The binder covers a patch of strand and loop, with one helix at its edge, on a MoaD/ThiS family protein from a Gammaproteobacteria bacterium. Acidic side chains lie among hydrophobic ones on this surface.

Target sequence: MARVFIPDHLASVTDNVREVEVMASTFRELVQKLDERFPGAAEAIMGKVAVAIDGDIIHDPFLDPLEADSEVHFLHRIEGG

The starting design, an 82-residue minibinder: SERERFLDRLQAIGDRRLAGDPELREIFQSFRARARDALAMLEGEALRAKVLKTFRLFFRNQPSLSPARRAAMRRDIDALFN

Modelled complex:
């Protein structure tokens, strides 16, 4: 199960749930499963937020692989200078 | 630029090795995006190690990609650093 951490700016989408466990092998699958539980999550996340997967910051996650014990932190999109 | 040439050469490997495999090609595009990130942050042996590790992580659990094809792709990718 990947451990998913929800930041303040997404909390309304998850009804203030801040940590969930999700069985997913890719980022896309993780977001699909979040959306099944929290309608609107996919629209709020895909193409709009950066993520940290096991400490690697990724600004355009899609089919990035997840490990069984992966930690996933949703971040805000970082605007470049 | 040198980064653009590397990424074009990497794309050519995916196009050649994964012809006819649209699902694998989609996964390859996500891998290519991570290789682009690595090129922005790393160089030399650290870059090579990161790119090859990233390739392994994206493709180690793909039943439609034989070990022989995966090894051939890894060799082609490794050759970009020579």
């Amino acid at each position: 199960m990947a451990r998913v951490f929800i930041p303040d700016h997404l909390a309304s989408v998850t009804d203030n749930v801040r940590e969930v466990e999700v069985m997913a092998s890719t980022f896309r699958e993780l977001v699909q499963k979040l959306d099944e539980r929290f309608p609107g999550a996919a629209e709020a996340i895909m193409g709009k937020v950066a993520v940290a997967i096991d400490g690697d910051i990724i600004h355009d996650p899609f089919l990035d692989p997840l490990e069984a014990d992966s930690e996933v932190h949703f971040l805000h999109r970082i605007e470049g200078g | 630029s040198e980064r653009e040439r590397f990424l074009d050469r990497l794309q050519a490997i995916g196009d050649r090795r994964l012809a006819g495999d649209p699902e694998l090609r989609e996964i390859f595009q996500s891998f290519r995006a991570r290789a682009r990130d690595a090129l922005a942050m790393l160089e030399g042996e650290a870059l090579r190690a990161k790119v090859l590790k990233t390739f392994r992580l994206f493709f180690r659990n793909q039943p439609s990609l034989s070990p022989a094809r995966r090894a051939a792709m890894r060799r082609d990718i490794d050759a970009l650093f020579n």

Every structure here, and every gain, loss or tie, is computed rather than measured. Swaps are always in the binder, and each mutant is built from and compared with the reference, the best design so far.

## Ser30 to Ala

Would the Ser30 to Ala mutant improve our hit against the target? No, it is a predicted setback. Ser30, in the binder's second helix, rests against target Leu63 and hydrogen-bonds to its backbone. Alanine only grazes that leucine and has no hydroxyl, so the missing bond is a likely cause.

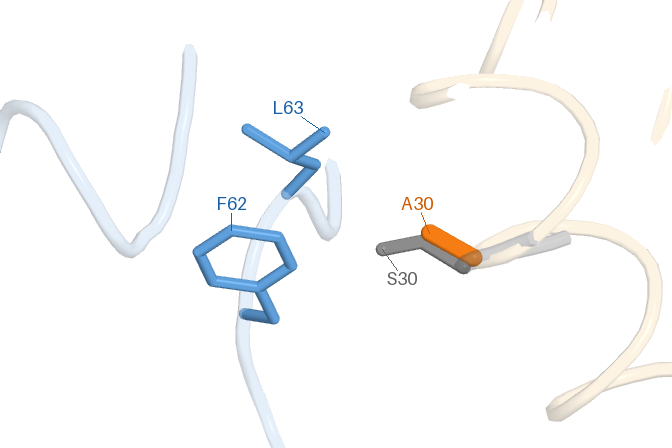
Ser30 to Ala near target Phe62 and Leu63, with the old side chain gray, the new one orange and target residues blue. In every panel, a dashed line is a polar contact in that particular model; a bond that most other predictions lack is treated as absent in the text.

## Arg34 to Phe

Is Arg34 to Phe likely to improve, impair or maintain binding? It is predicted to impair it severely. Arg34, one turn further along the helix, lies against target Ile58 and Asp64 and forms salt bridges with target Asp60 and Asp64. A neutral ring cannot pair with either acid, which may be why the mutant has no reliable placement.

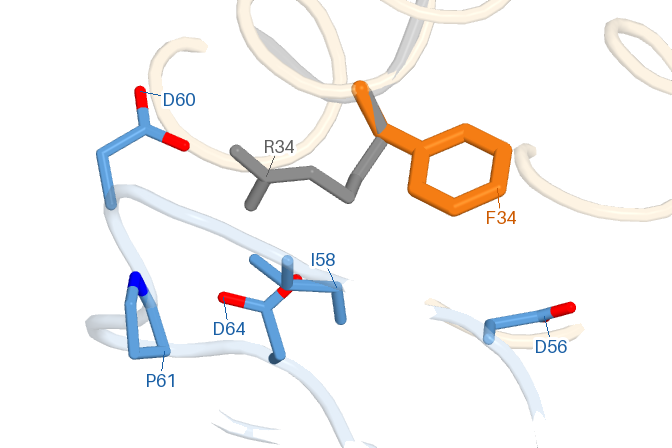
Arg34 to Phe, laid onto the reference pose, near target Ile58, Asp60 and Asp64.

## Arg60 to His

What does Arg60 to His do to the strength of the complex? It strengthens the modelled complex. Arg60, in the loop after the binder's third helix, forms a salt bridge with target Glu67, which the shorter histidine only brushes. These contacts do not explain the gain. This mutant becomes the reference.

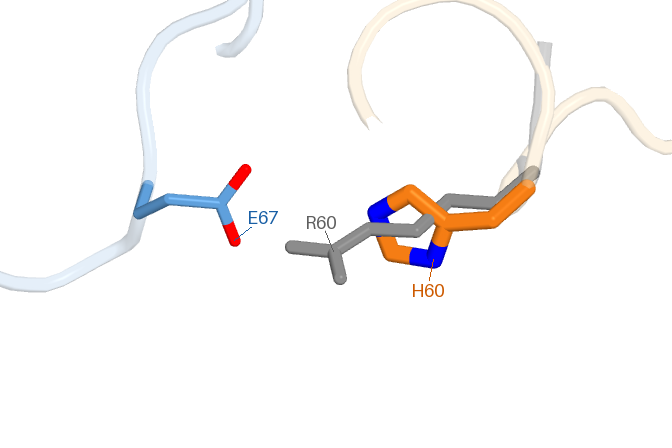
Arg60 to His beside target Glu67.

## Leu57 to Val

Does the Leu57 to Val mutant hold onto the target as well as before? No, its predicted hold is far weaker, with no dependable docking. Leu57, in the third helix, only skims target Pro65 and Glu67, too little to explain the loss. Valine branches close to the backbone and may suit the helix less well.

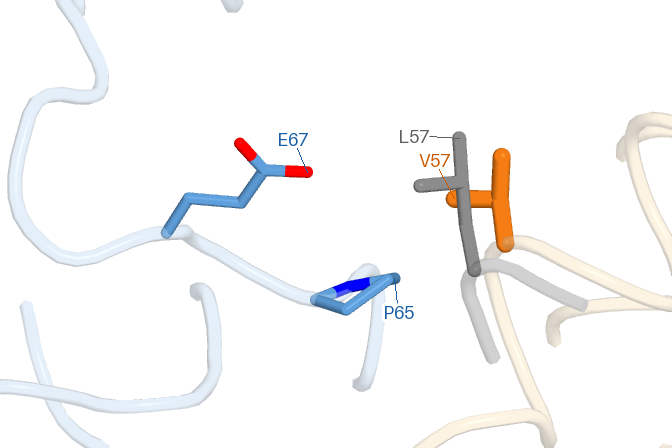
Leu57 to Val near target Pro65 and Glu67.

## Positions 30, 50, 57 and 58

Would combining Ser30 to Trp, Lys50 to Tyr, Leu57 to Asn and Phe58 to Trp improve our hit? No, the predicted setback is large, and the binding arrangement becomes uncertain. Besides replacing Ser30 and Leu57, the swaps remove Lys50's salt bridge to target Asp56 and enlarge the ring that sits against target Asp64 and Pro65. Crowding and lost polar bonds are both plausible, but no one swap can be blamed.

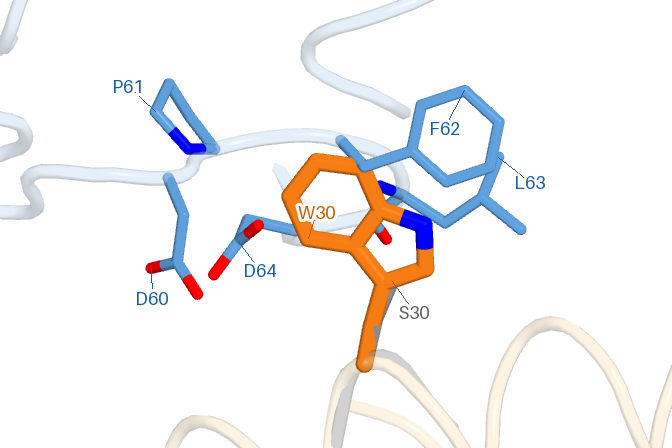
Ser30 to Trp, laid onto the reference pose, near target Phe62, Leu63 and Asp64.

## Arg34 to Lys

Should Arg34 to Lys improve, impair or maintain binding? It likely impairs it greatly, leaving no trustworthy model of the complex. Lysine keeps the positive charge, so charge alone seems insufficient. Arginine's longer reach and broad guanidinium group probably let it span target Asp60 and Asp64 together.

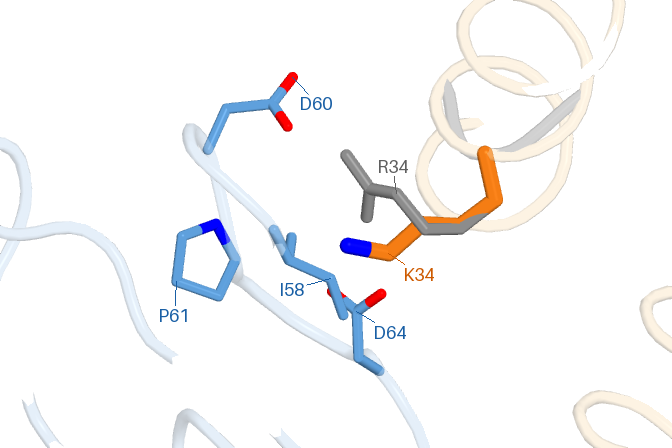
Arg34 to Lys, laid onto the reference pose, near target Ile58, Asp60 and Asp64.

## Positions 16, 30, 58 and 61

What do Arg16 to Lys, Ser30 to Asn, Phe58 to His and Asn61 to Arg together do to the complex? They strengthen it in the prediction.

Position 16, in the first helix, has no lasting target contact before or after. Asn30 keeps serine's contacts with target Leu63, and its amide adds a hydrogen bond to target Asp64. His58 stays against target Pro65 but gives up the packing on Asp64. In the loop, where Asn61 had no stable partner, Arg61 hydrogen-bonds to the backbone of target Leu66 and forms a salt bridge with target Glu67.

The new polar bonds may account for the gain, though this mutant cannot divide the credit. All four swaps join His60 in the new reference, where Leu57 now lies against target Glu67 and His60 hydrogen-bonds to it.

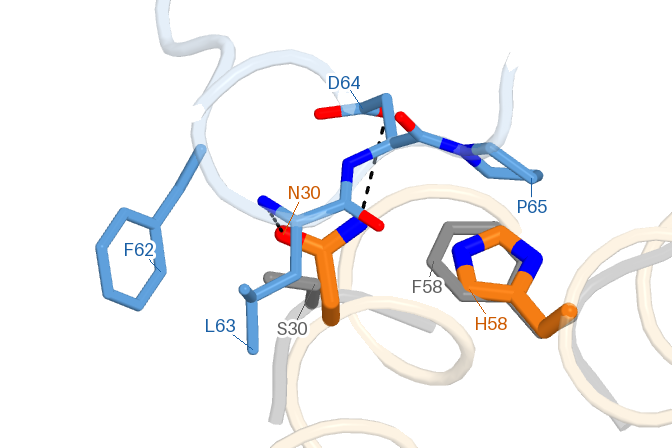
Ser30 to Asn and Phe58 to His near target Leu63, Asp64 and Pro65.

## Lys50 to Asn

Does the Lys50 to Asn mutant grip the target as well as before? No, its computed grip is much weaker. Lys50 reaches from the third helix to pair with Asp56 on a target strand. Asparagine, shorter and neutral, makes no lasting contact, suggesting that this salt bridge matters.

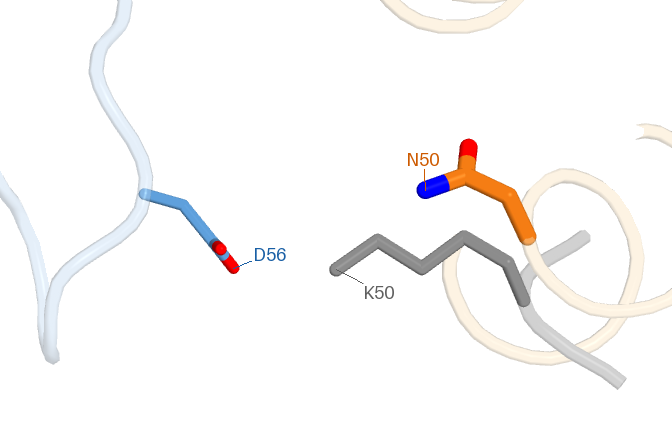
Lys50 to Asn beside target Asp56.

## Leu57 to Phe

Would the Leu57 to Phe mutant improve on the reference? No, it is a major predicted setback, with no settled position on the target. Leu57 fits against target Glu67, where a rigid ring may be too bulky. Since the smaller valine also fares badly, shape seems to matter beyond hydrophobicity.

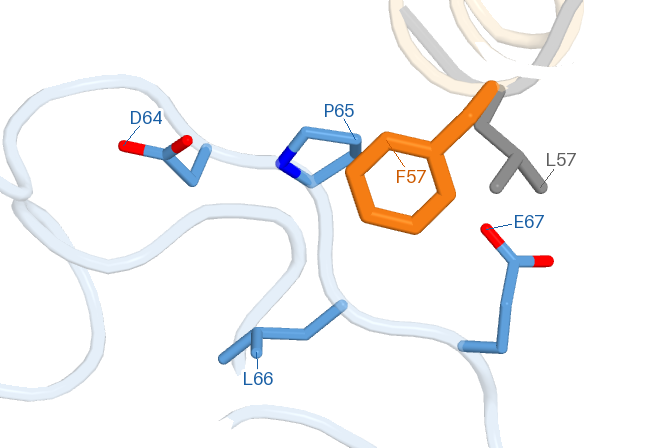
Leu57 to Phe, laid onto the reference pose, near target Pro65, Leu66 and Glu67.

## Arg34 to Leu

Is Arg34 to Leu expected to improve, impair or maintain binding? It is expected to impair it sharply, and the mutant cannot be placed reliably. Leucine could offer a nonpolar surface to target Ile58, but nothing to the two aspartates. Arginine's paired salt bridges again look important.

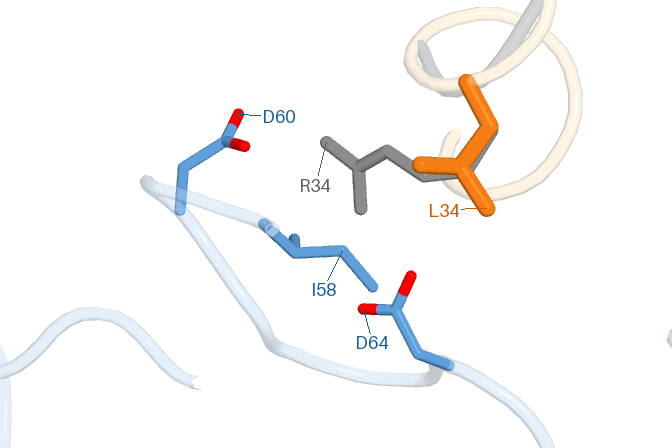
Arg34 to Leu, laid onto the reference pose, near target Ile58, Asp60 and Asp64.

## Lys50 to Phe

How does Lys50 to Phe affect the strength of the complex? It greatly weakens the modelled complex. The salt bridge to target Asp56 disappears, and the ring finds no regular partner. Binder Arg34 gains a hydrogen bond to the backbone of target Asp60, apparently too little to compensate.

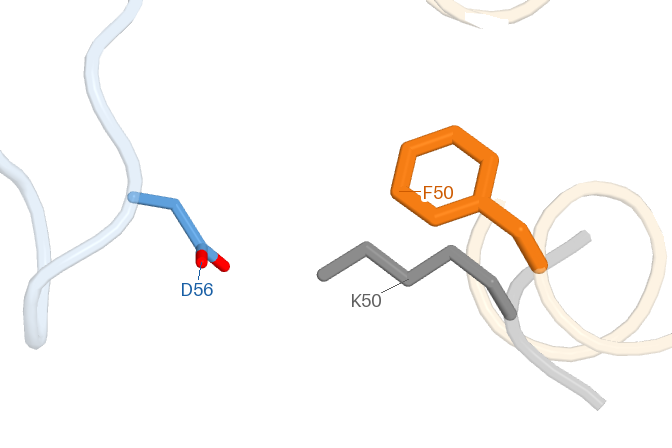
Lys50 to Phe beside target Asp56.

## Lys50 to Arg

Does the Lys50 to Arg mutant keep its hold on the target? No, it is predicted to hold far less well. Despite its charge, arginine hardly meets target Asp56. Binder Glu26, in the second helix, also loses its salt bridge to target Arg28 and its packing against target Phe62. The larger side chain may shift the binder's seating.

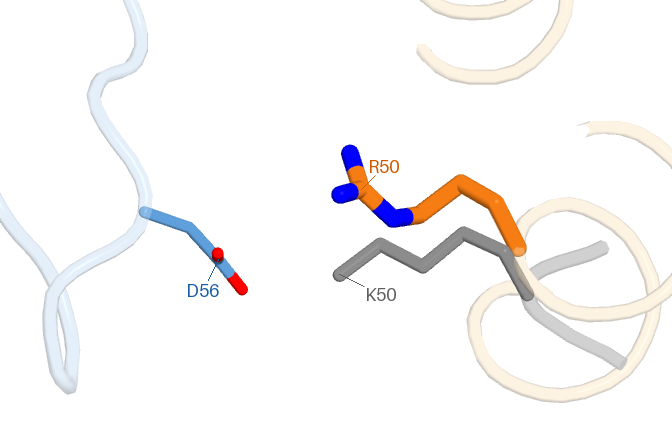
Lys50 to Arg beside target Asp56.

## Positions 26, 34, 57 and 61

Would Glu26 to Leu, Arg34 to Glu, Leu57 to Val and Arg61 to Pro together improve our hit? No, predicted binding falls steeply, and no credible complex emerges. Three side chains that form salt bridges are replaced, and Glu34 would face the target's like-charged Asp60 and Asp64. Val57 has already fared badly alone, so the other swaps' shares are unknown.

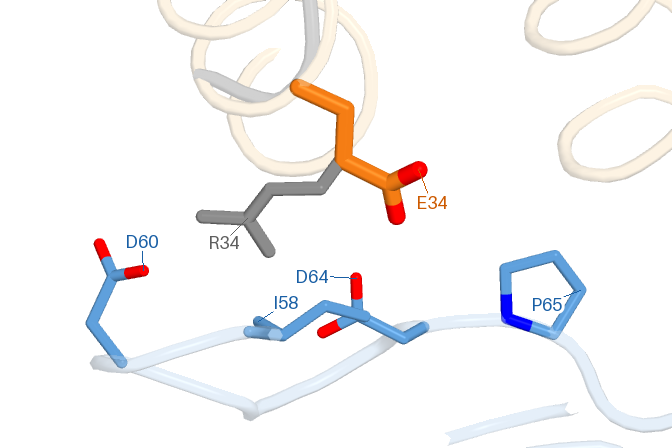
Arg34 to Glu, laid onto the reference pose, near target Ile58, Asp60 and Asp64.

## Lys50 to Leu

Will Lys50 to Leu improve, impair or maintain binding? It likely impairs it badly, and the docking becomes doubtful. Leucine suits a helix but cannot pair with target Asp56. As with the other replacements here, losing that pairing is the simplest explanation.

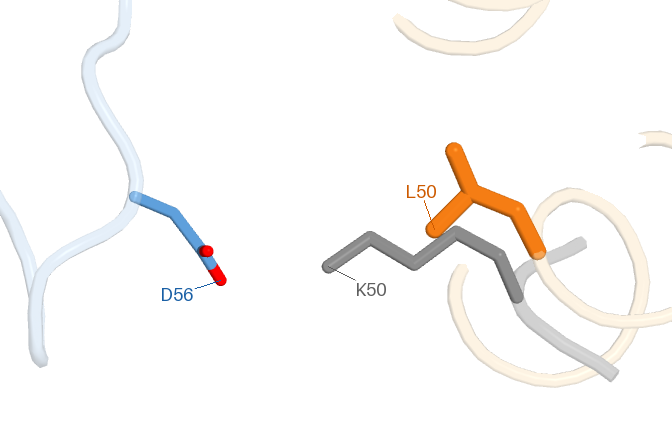
Lys50 to Leu beside target Asp56.

## Asn30 to Leu

What does Asn30 to Leu do to the complex? It weakens it greatly in the prediction, leaving its geometry uncertain. Leucine is close to asparagine in size but cannot supply the hydrogen bonds to target Asp64 and the Leu63 backbone. Together with the alanine result, this points to a need for polarity despite the hydrophobic neighbour.

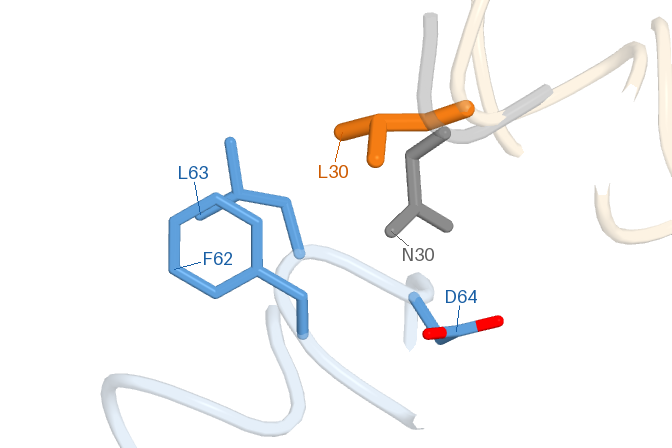
Asn30 to Leu near target Phe62, Leu63 and Asp64.

## Ile27 to Thr

Does the Ile27 to Thr mutant hold on as well as before? Yes, about as well, by the computed estimate. Both side chains only graze target Leu63 from the second helix, so added polarity probably disturbs little. The reference keeps Ile27.

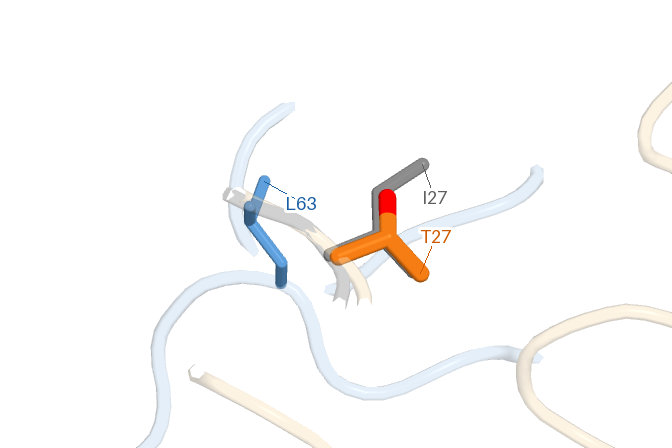
Ile27 to Thr beside target Leu63.

## Arg61 to Val

Would the Arg61 to Val mutant be a better choice than the reference? No, it is a predicted setback. Valine loses the bonds to target Glu67 and the Leu66 backbone and gains no lasting contact. Binder His60 also loses its hydrogen bond to Glu67. This isolated swap suggests that Arg61 contributes directly and may steady its neighbour.

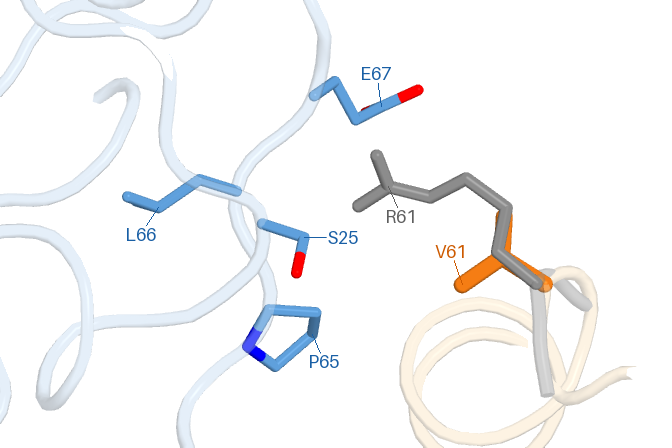
Arg61 to Val near target Leu66 and Glu67.

## Positions 26, 27, 57 and 60

Are Glu26 to Arg, Ile27 to Leu, Leu57 to Ile and His60 to Leu together likely to improve, impair or maintain binding? They likely impair it heavily, with no convincing placement. Arg26 would face the like charge of target Arg28, Leu60 cannot hydrogen-bond to target Glu67, and Ile57 branches as valine does. Position 27 has little contact to lose. Their separate effects remain unresolved.

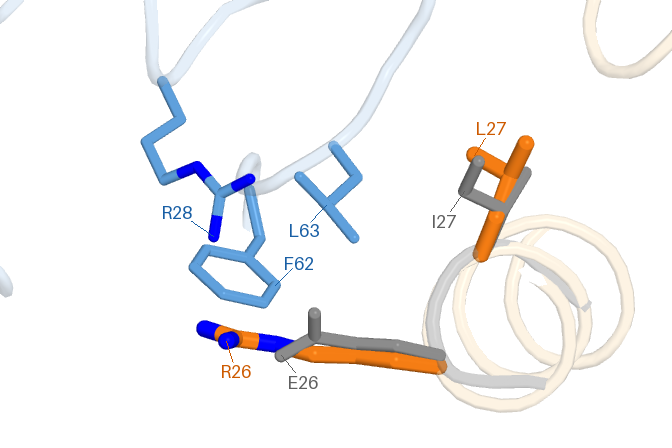
Glu26 to Arg and Ile27 to Leu, laid onto the reference pose, near target Arg28, Phe62 and Leu63.

## What the target wants

The best design carries Arg16 to Lys, Ser30 to Asn, Phe58 to His, Arg60 to His and Asn61 to Arg. Its interface is confidently modelled, and its predicted binding is far better than the starting design's.

Final sequence: SERERFLDRLQAIGDKRLAGDPELREIFQNFRARARDALAMLEGEALRAKVLKTFRLHFHRQPSLSPARRAAMRRDIDALFN

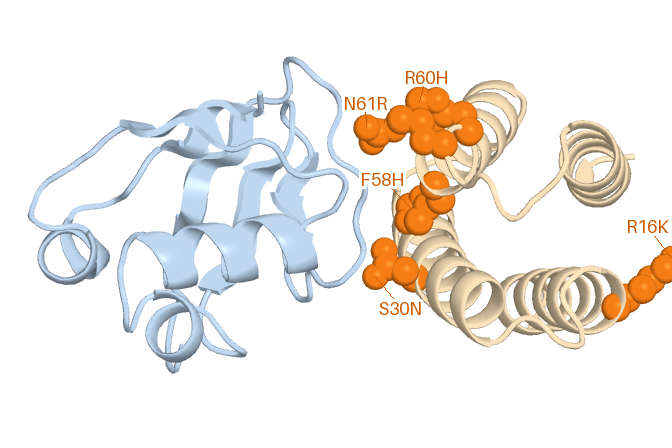
The final complex, with the target pale blue, the binder pale orange and side chains that differ from the start as orange spheres.

The predictions favor well-fitted positive side chains against the target's acids: arginine at binder position 34 for Asp60 and Asp64, lysine at 50 for Asp56, and arginine at 61 for Glu67 and the Leu66 backbone. They also favor a small hydrogen-bonding residue at 30, such as asparagine, leucine at 57, and histidine over arginine at 60.

Binder Glu26 pairs with target Arg28 and lies against target Phe62 and Leu63, while binder His58 rests on target Pro65, though neither position is tested alone. Binder position 27 tolerates threonine. Binder Asp37 remains near the like charge of target Asp60, at an untested cost.

The predictions argue against nonpolar side chains at binder positions 30, 34, 50 and 61, against reshaping Leu57, and against treating lysine and arginine as interchangeable at 34 or 50.